How can a binder grip a surface where oily side chains lie right beside charged ones? Covering the first sheds water favorably, while burying the second costs energy unless polar partners are supplied. A largely helical site on the SCAF11-like C-terminal domain-containing protein of Dendroctonus ponderosae poses this problem, and the binder facing it is a nanobody. All structures and binding effects described here are computed predictions, not measurements.

Target sequence: MFNADVFTLVQFELELVRIELAIDARISLKTSLYFLKKLNRQERVVEEVKLVLKPFYNKKKITKDEYKDIMRRAVPKICHNKSGEINPHKIRQLVEAYVKKVKHSKKVTSSSSLPQK

Starting nanobody: QVQLVESGGGLVQTGDSLRLSCAASGRSISGYSLGWFRQAPGKERELVAAIGISRRTTYYADFAKGRFTISRDNAKNMLYLRMSSLKPEDTAVYYCAAGRIYDSGGDYDSEEYWGQGTQVTVSS

Co-folded model of the target and the binder:
């Protein structure tokens, strides 16, 4: 199950943390331990999203590019939640909603537009 | 509780290299984001470099980029800062720090710890 695509995704996940950290650094944090807590939080968010999203990728329900796209959308939304809460249940709901959007885009054709019972 | 103790400071000359160490005790640092801060007389404490729990997520202040390297060794409970091409303006007390969010039970809280500092003096 371990392969080069998994290692590539680890590199991508680390880059997401750096991007979020760079965004926050534009807010003057130069003297604050808030910076270390923020870094810790951002890495935690990436791990929580990964826990939900990886099964869909491993079972080939989403592609590598779709995995990256969903991460790019979900991680900032959770990181910038003003409550500061990291709630696994809410994260799962959000990530699953993005997965459904991706699957809907694949299925948007005239042949699949009429649901059947 | 985490105790942090810096070492490796001293008096050096412009252009020299120096390696700072930070020994942690009481608890493993593996769950903590770690950083080096510095404070020169009459100035606010400022971030020098930070490193995430993954050891590959690093951040450097502009003055440190290309000259300083942060690293961590979780097995030894150590944080390091290698400083090269030192300048008189790098003269400061350097502090090791650790921070994390508390993630038990879905509640959000945080911890932070500081070392007592090590003096770095760079003569011209």
């Amino acid at each position: 199950m371990f392969n080069a695509d998994v290692f590539t995704l680890v590199q991508f996940e680390l880059e997401l943390v750096r991007i979020e950290l760079a965004i926050d650094a534009r807010i003057s944090l130069k003297t604050s331990l808030y910076f270390l807590k923020k870094l810790n939080r951002q890495e935690r968010v990436v791990e929580e999203v990964k826990l939900v999203l990886k099964p869909f990728y491993n079972k080939k329900k989403i592609t590598k590019d779709e995995y990256k796209d969903i991460m790019r959308r979900a991680v900032p939304k959770i990181c910038h939640n003003k409550s500061g809460e990291i709630n696994p249940h809410k994260i799962r709901q959000l990530v699953e909603a993005y997965v459904k959007k991706v699957k809907h885009s694949k299925k948007v054709t005239s042949s699949s537009s009429l649901p059947q019972k | 509780q985490v105790q942090l103790v810096e070492s490796g400071g001293g008096l050096v000359q412009t252009g020299d290299s120096l390696r700072l160490s930070c020994a942690a005790s009481g608890r493993s640092i593996s769950g903590y984001s770690l950083g080096w801060f510095r404070q020169a007389p009459g100035k606010e404490r400022e971030l020098v470099a930070a490193i995430g729990i993954s050891r590959r997520t690093t951040y450097y202040a502009d003055f440190a980029k290309g000259r300083f390297t942060i690293s961590r060794d979780n097995a030894k409970n150590m944080l390091y800062l290698r400083m090269s091409s030192l300048k008189p303006e790098d003269t400061a007390v350097y502090y090791c720090a650790a921070g994390r969010i508390y993630d038990s039970g879905g509640d959000y809280d945080s911890e932070e710890y500081w070392g007592q500092g090590t003096q770095v003096t760079v003569s011209s």

Numbering runs sequentially along each chain and follows no antibody scheme. At the start, the nanobody's first binding loop, CDR1, meets target Asn40, CDR2 hydrogen-bonds to target Glu43, and CDR3 reaches the target's basic Lys37, Arg41 and Arg44. Framework residues cover target Phe35 and Leu36. Each design adds a mutation to the template, the best design so far, and is compared with it.

Q: What does Ser110Ala do in CDR3?

A: Predicted affinity holds steady. Serine hydrogen-bonds to target Lys37 and rests against it, while alanine keeps only the packing. Small gains appear elsewhere, including binder Thr57 against target Glu43. The hydroxyl seems dispensable, but the template stays as it is.

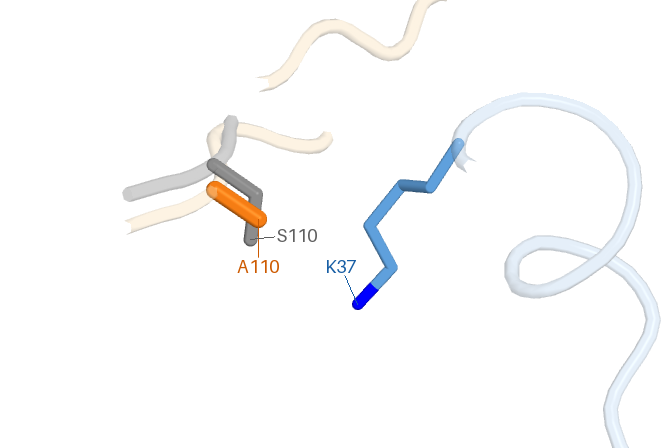
Ser110Ala beside target Lys37, with the old side chain in gray, the new one in orange and the target in blue. Each close-up shows one of several predicted models, with close polar atoms joined by dashes; only those that persist from model to model count as bonds in the text.

Q: And Thr58Ile, in CDR2?

A: There is no clear change in predicted affinity. Threonine and isoleucine both merely graze target Arg18, so the added hydrophobic surface probably has little to cover. The template keeps threonine.

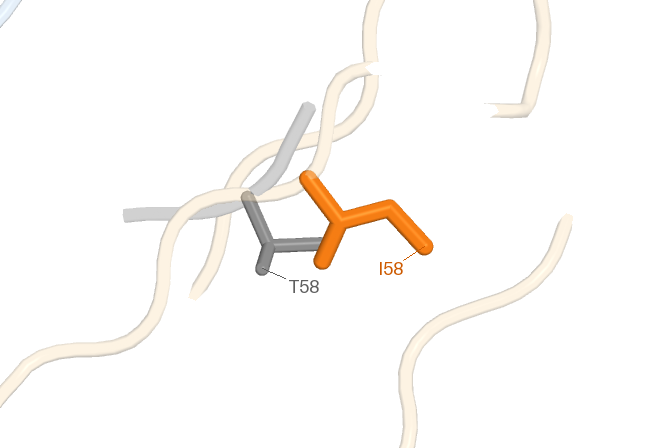
Thr58Ile, with no target residue near enough to draw.

Q: What follows from Ser33Tyr in CDR1?

A: Predicted affinity falls steeply. Serine nestles among target Leu36, Leu39 and Asn40, hydrogen-bonding to the Asn40 backbone. With tyrosine, the nanobody cannot be placed reliably, so there are no new contacts to read. The ring is plausibly too large for this space, and serine stays.

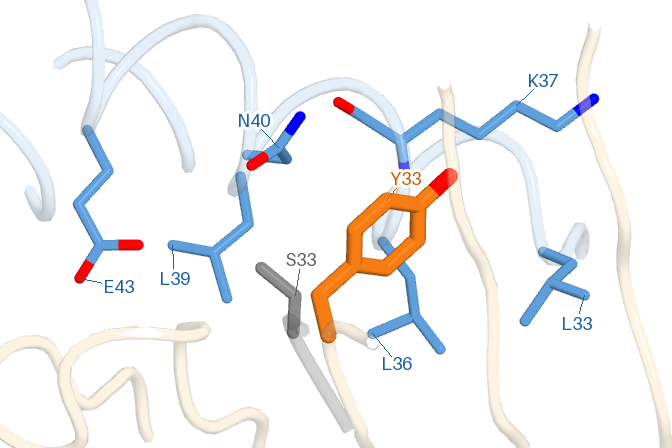
Ser33Tyr among target residues including Leu36, Leu39 and Asn40.

Q: How does Gly106Asn fare in CDR3?

A: It leaves predicted affinity about level and is not kept. Glycine brushes target Glu85, and asparagine finds no lasting partner. Binder Ser33 gains hydrogen bonds to target Leu36 and Asn40, while CDR3 loses packing against target Arg44 and Gly84. These changes may cancel.

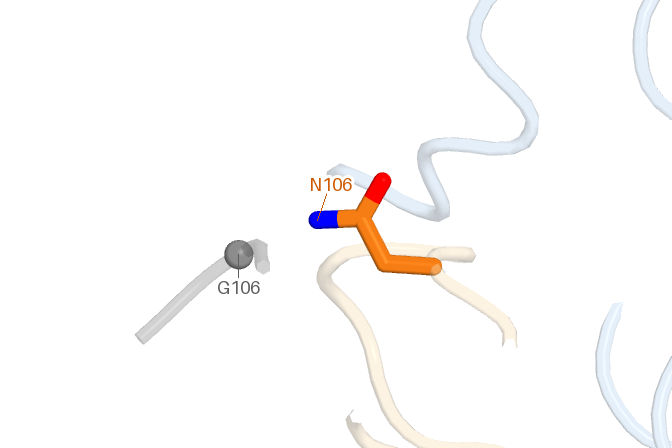
Gly106Asn, with the old binder laid onto the new pose and no target residue close enough to show.

Q: What happens when Asp103Tyr trades a CDR3 charge for a ring?

A: Predicted affinity scarcely moves. Aspartate forms a salt bridge with target Arg44. Tyrosine gives that up and lies against target Glu85, which binder Tyr108 now touches too. The new packing may compensate, or the bridge may be worth little, as is common where water competes. Aspartate remains.

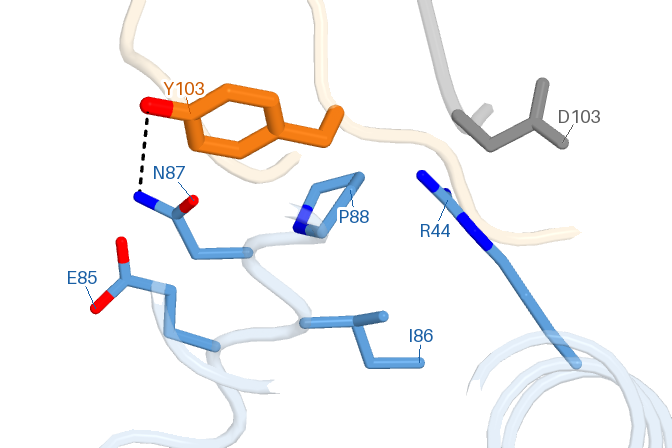
Asp103Tyr with target Arg44 and the stretch from Glu85 to Pro88.

Q: What about Ile101Ser, also in CDR3?

A: Predicted affinity is much the same. Isoleucine's packing against target Arg41 and Arg44 disappears, but the binder backbone keeps its hydrogen bond to target Asn40 and adds one to Arg44. In this template, main-chain bonding appears to make up for the smaller side chain. Isoleucine is retained.

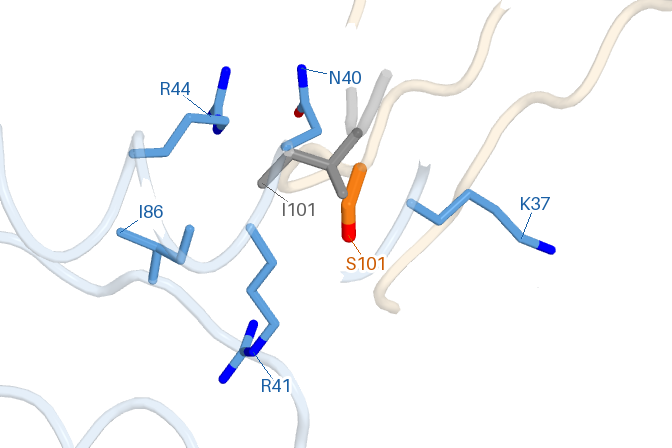
Ile101Ser with target Lys37, Asn40, Arg41, Arg44 and Ile86.

Q: How does CDR2 respond to Gly52Asn?

A: Predicted affinity falls a long way, and the mutation is dropped. Glycine only skims target Leu39 and Glu43, yet asparagine yields no trustworthy bound arrangement. The neighboring binder residues Ile53 and Ser54 hydrogen-bond to Glu43 through their backbones, so a side chain here may crowd or distort that segment.

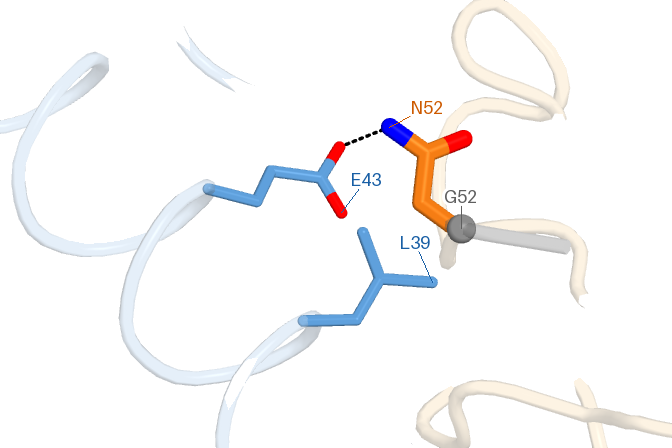
Gly52Asn beside target Leu39 and Glu43.

Q: What if Ser110Gly removes that CDR3 side chain altogether?

A: Predicted affinity rises, and this design becomes the template. Glycine loses serine's hydrogen bond to target Lys37 and hardly reaches that residue. Elsewhere, binder Asp103 gains a backbone-to-backbone hydrogen bond with target Ile86, while binder Tyr108 leaves target Gly84 to lie against Tyr34 and bond to Lys37 through its own backbone. Since alanine brings no such gain, the likely cause is glycine's flexibility or minimal size, which may let the loop settle differently.

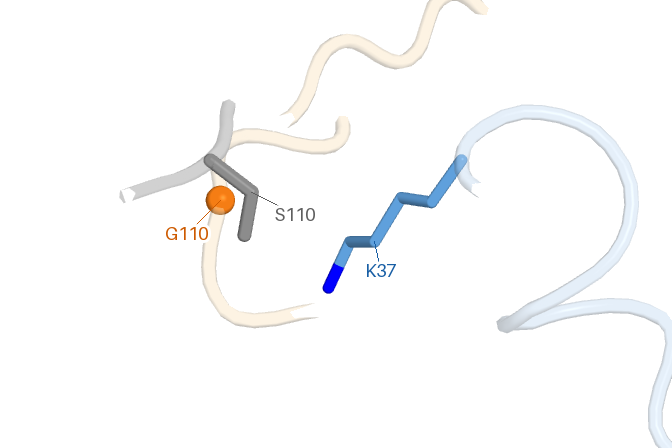
Ser110Gly next to target Lys37.

Q: With Gly110 in place, what does Asp107His do in CDR3?

A: Predicted affinity rises, so His107 joins the template. Aspartate makes only glancing contact with target Arg41 and Gly84. Histidine rests against both and hydrogen-bonds to the backbone of target Asn81, while its own backbone bonds to Arg41. The polar ring seems to fit between the target's helix and loop better than the acid does, despite the positive charge nearby.

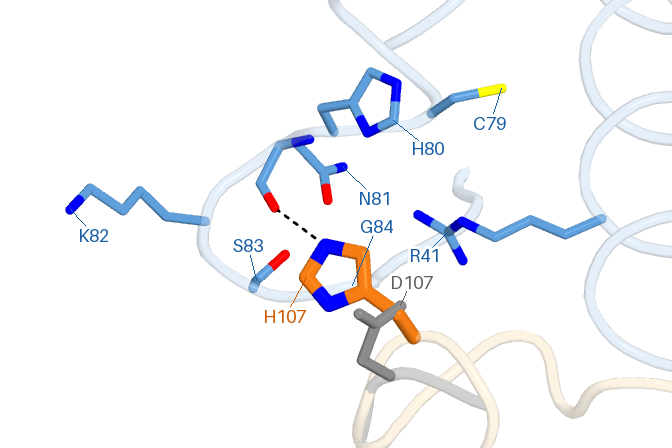
Asp107His with target Arg41 and the stretch from Cys79 to Gly84.

Q: What happens if Gly110Ser now restores the original CDR3 residue?

A: Predicted affinity falls. Serine recovers its hydrogen bond and packing with target Lys37, but binder Asp103 loses its salt bridge to target Arg44 and its backbone bond to Ile86. A good local contact can apparently cost more elsewhere in the loop than it earns. Glycine stays.

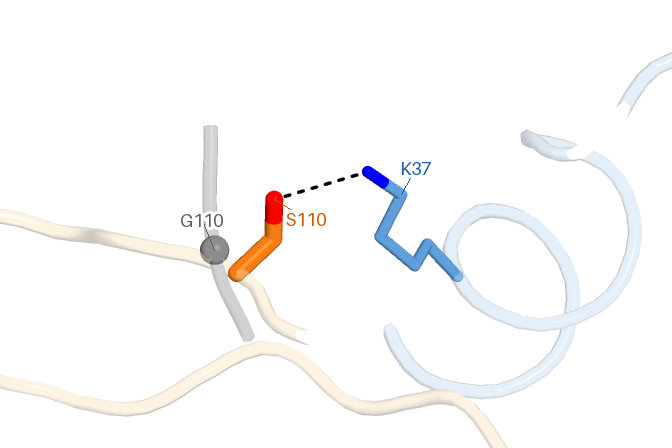
Gly110Ser alongside target Lys37.

Q: How does Ser33Thr fare in CDR1?

A: Predicted affinity is essentially unchanged. Like serine, threonine sits against target Leu36, Leu39 and Asn40 and bonds to the Asn40 backbone. It exchanges a hydrogen bond to the Leu36 backbone for one to the Asn40 side chain. An extra methyl group seems to fit without adding anything, and the template keeps serine.

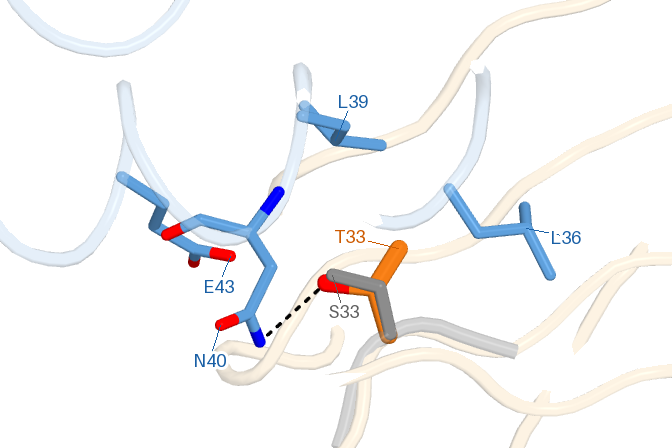
Ser33Thr with target Leu36, Leu39, Asn40 and Glu43.

Q: What does Gly31Phe do in the same loop?

A: Predicted affinity neither rises nor falls appreciably. Either residue hydrogen-bonds to target Asn40 through its backbone, and the ring finds nothing on the target to cover. Bulk appears to be tolerated here, though the mutation is not carried forward.

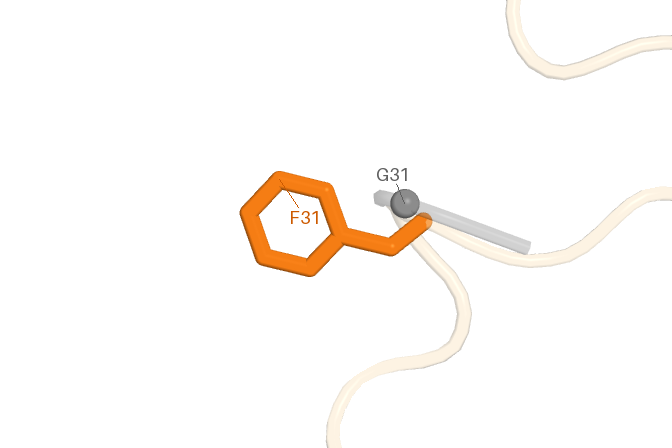
Gly31Phe, with no target residue within drawing range.

Q: And Gly99Leu, near the start of CDR3?

A: Predicted affinity rises, and Leu99 enters the template. Glycine scarcely reaches target Leu36 and Asn40. Leucine lies against target Leu33, Leu36 and Lys37, and its backbone bonds to Asn40. It probably fills a gap over the two leucines and the lysine's hydrocarbon stem. The framework adjusts too: binder Phe37 and Arg45 reach target Leu29, while binder Leu47 and Ala50 release target Phe35.

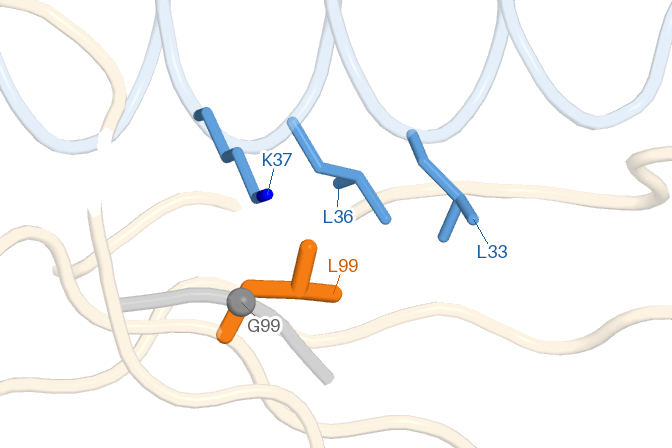
Gly99Leu with target Leu33, Leu36 and Lys37.

Q: What comes of Ser33Ala in CDR1?

A: Predicted affinity falls sharply, so serine remains. In this template it hydrogen-bonds to both the backbone and the side chain of target Asn40, whereas the alanine design gives no dependable model of the complex. Taken with the tyrosine and threonine results, this suggests that the position needs both small size and a hydroxyl.

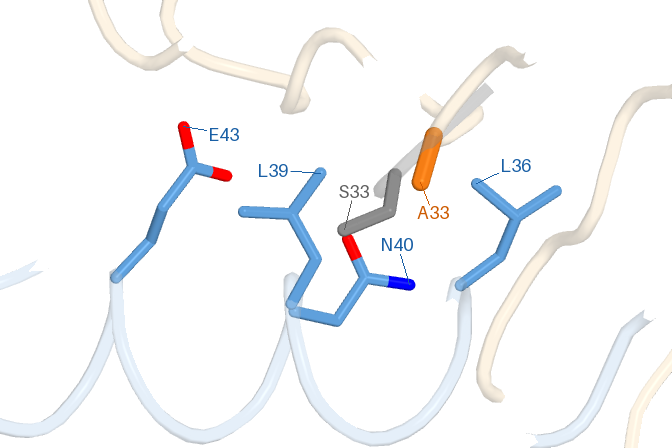
Ser33Ala amid target Leu36, Leu39, Asn40 and Glu43.

Q: How does CDR3 respond to Ile101Thr?

A: Predicted affinity falls, and isoleucine stays. It now packs against target Lys37, Arg41 and Ile86, all of which threonine gives up for a hydrogen bond to the Lys37 backbone. Binder Tyr102 gains contacts, but binder Ser33 loses some with target Asn40. Serine is tolerated here in the starting design, so isoleucine may matter more in the altered loop, although the two substitutions are never compared on one template.

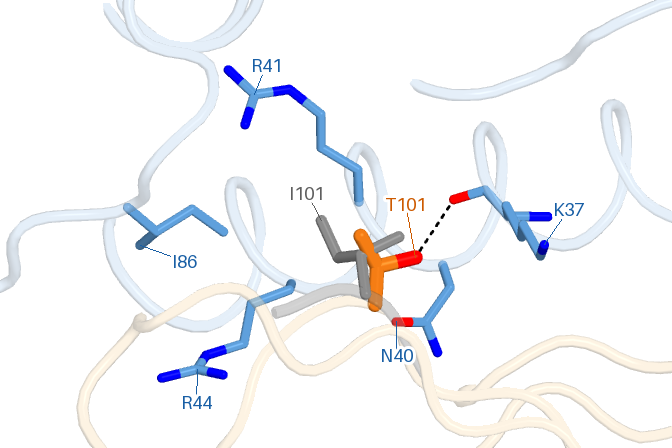
Ile101Thr among target Lys37, Asn40, Arg41, Arg44 and Ile86.

Q: What if Gly31Glu puts an acid into CDR1?

A: The fall in predicted affinity is large, and glycine is kept. The backbone bond to target Asn40 survives, while binder Tyr59 loses its hold on target Ile19 and Leu39, and binder Ile101 leaves target Ile86. These distant losses do not readily explain so big an effect. Because phenylalanine is tolerated, charge is a likelier cause than size.

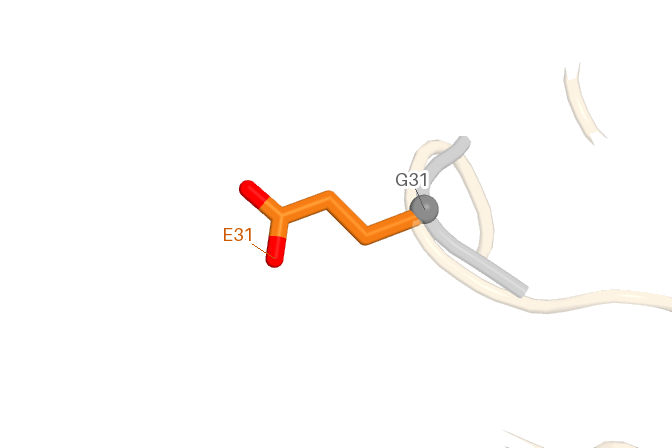
Gly31Glu, with no target residue close enough to appear.

Q: What does Tyr108Asp do in CDR3?

A: Predicted affinity falls. Tyrosine spreads across target Tyr34, Lys37, Lys38 and Arg41, while aspartate only grazes Tyr34 and Lys37. Lysine and arginine have long hydrocarbon stems, and a broad ring seems to suit this patch better than a short acid does. The template keeps tyrosine.

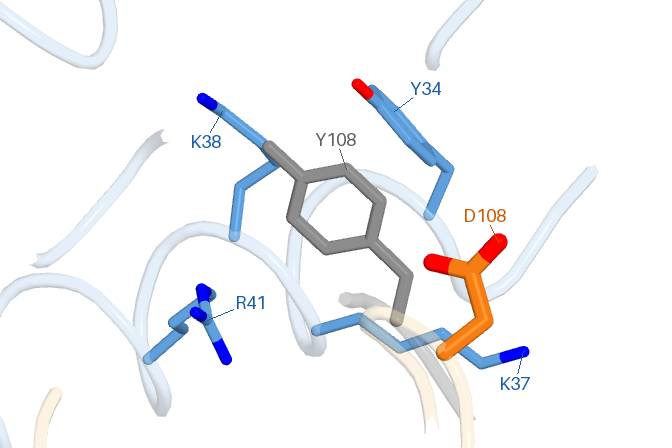
Tyr108Asp with target Tyr34, Lys37, Lys38 and Arg41.

Q: And Gly105Phe, in the same loop?

A: Predicted affinity falls markedly, and the mutation is set aside. Glycine lightly touches target Ser83, Gly84 and Glu85, whereas phenylalanine just brushes target Arg44 and the nanobody shifts position. Its framework regains target Phe35 but loses Leu29, and binder Gly31 loses its bond to target Asn40. The loop may need glycine's compactness or backbone freedom here.

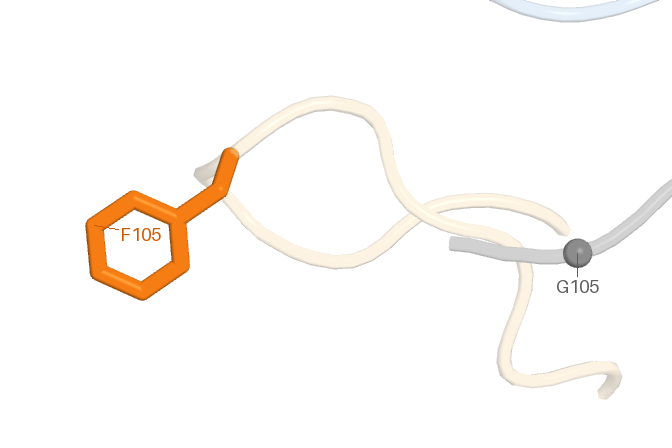
Gly105Phe, with the old binder superimposed on the new pose and no target residue near enough to draw.

The best design overall is Gly99Leu/Asp107His/Ser110Gly. Its predicted affinity is far above that of the starting nanobody, though confidence in its modelled interface is only moderate.

Final sequence: QVQLVESGGGLVQTGDSLRLSCAASGRSISGYSLGWFRQAPGKERELVAAIGISRRTTYYADFAKGRFTISRDNAKNMLYLRMSSLKPEDTAVYYCAALRIYDSGGHYDGEEYWGQGTQVTVSS

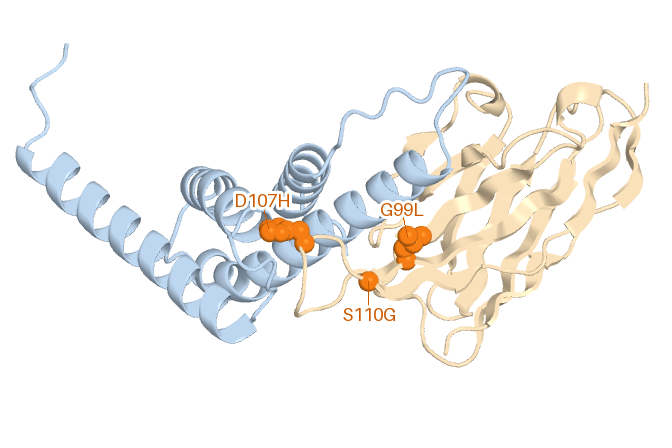
The whole final complex, with the target in pale blue, the binder in pale orange and the side chains changed by Gly99Leu/Asp107His/Ser110Gly as orange spheres.

What, then, does this target want from a binder? The predictions favor a CDR3 that fits closely over its helix and the nearby loop. That means a hydrophobic side chain at binder position 99 for target Leu33 and Leu36, a polar ring at 107 between target Arg41 and Asn81, and an aromatic ring at 108 across target Tyr34 and its basic neighbors. In that setting they also favor isoleucine at 101, with glycine at 110 apparently letting the loop settle. Outside CDR3, they favor a small hydroxyl-bearing residue at binder position 33, facing target Asn40, and the best model retains CDR2's hydrogen bonds to target Glu43.

The predictions argue against enlarging binder Gly52 or Gly105, although only one replacement is tried at each, and against either a bulky ring or loss of the hydroxyl at 33. They also discourage choosing acids simply because the site is rich in lysine and arginine: glutamate at 31 and aspartate at 107 or 108 all give lower predicted affinity than the residues the best design carries.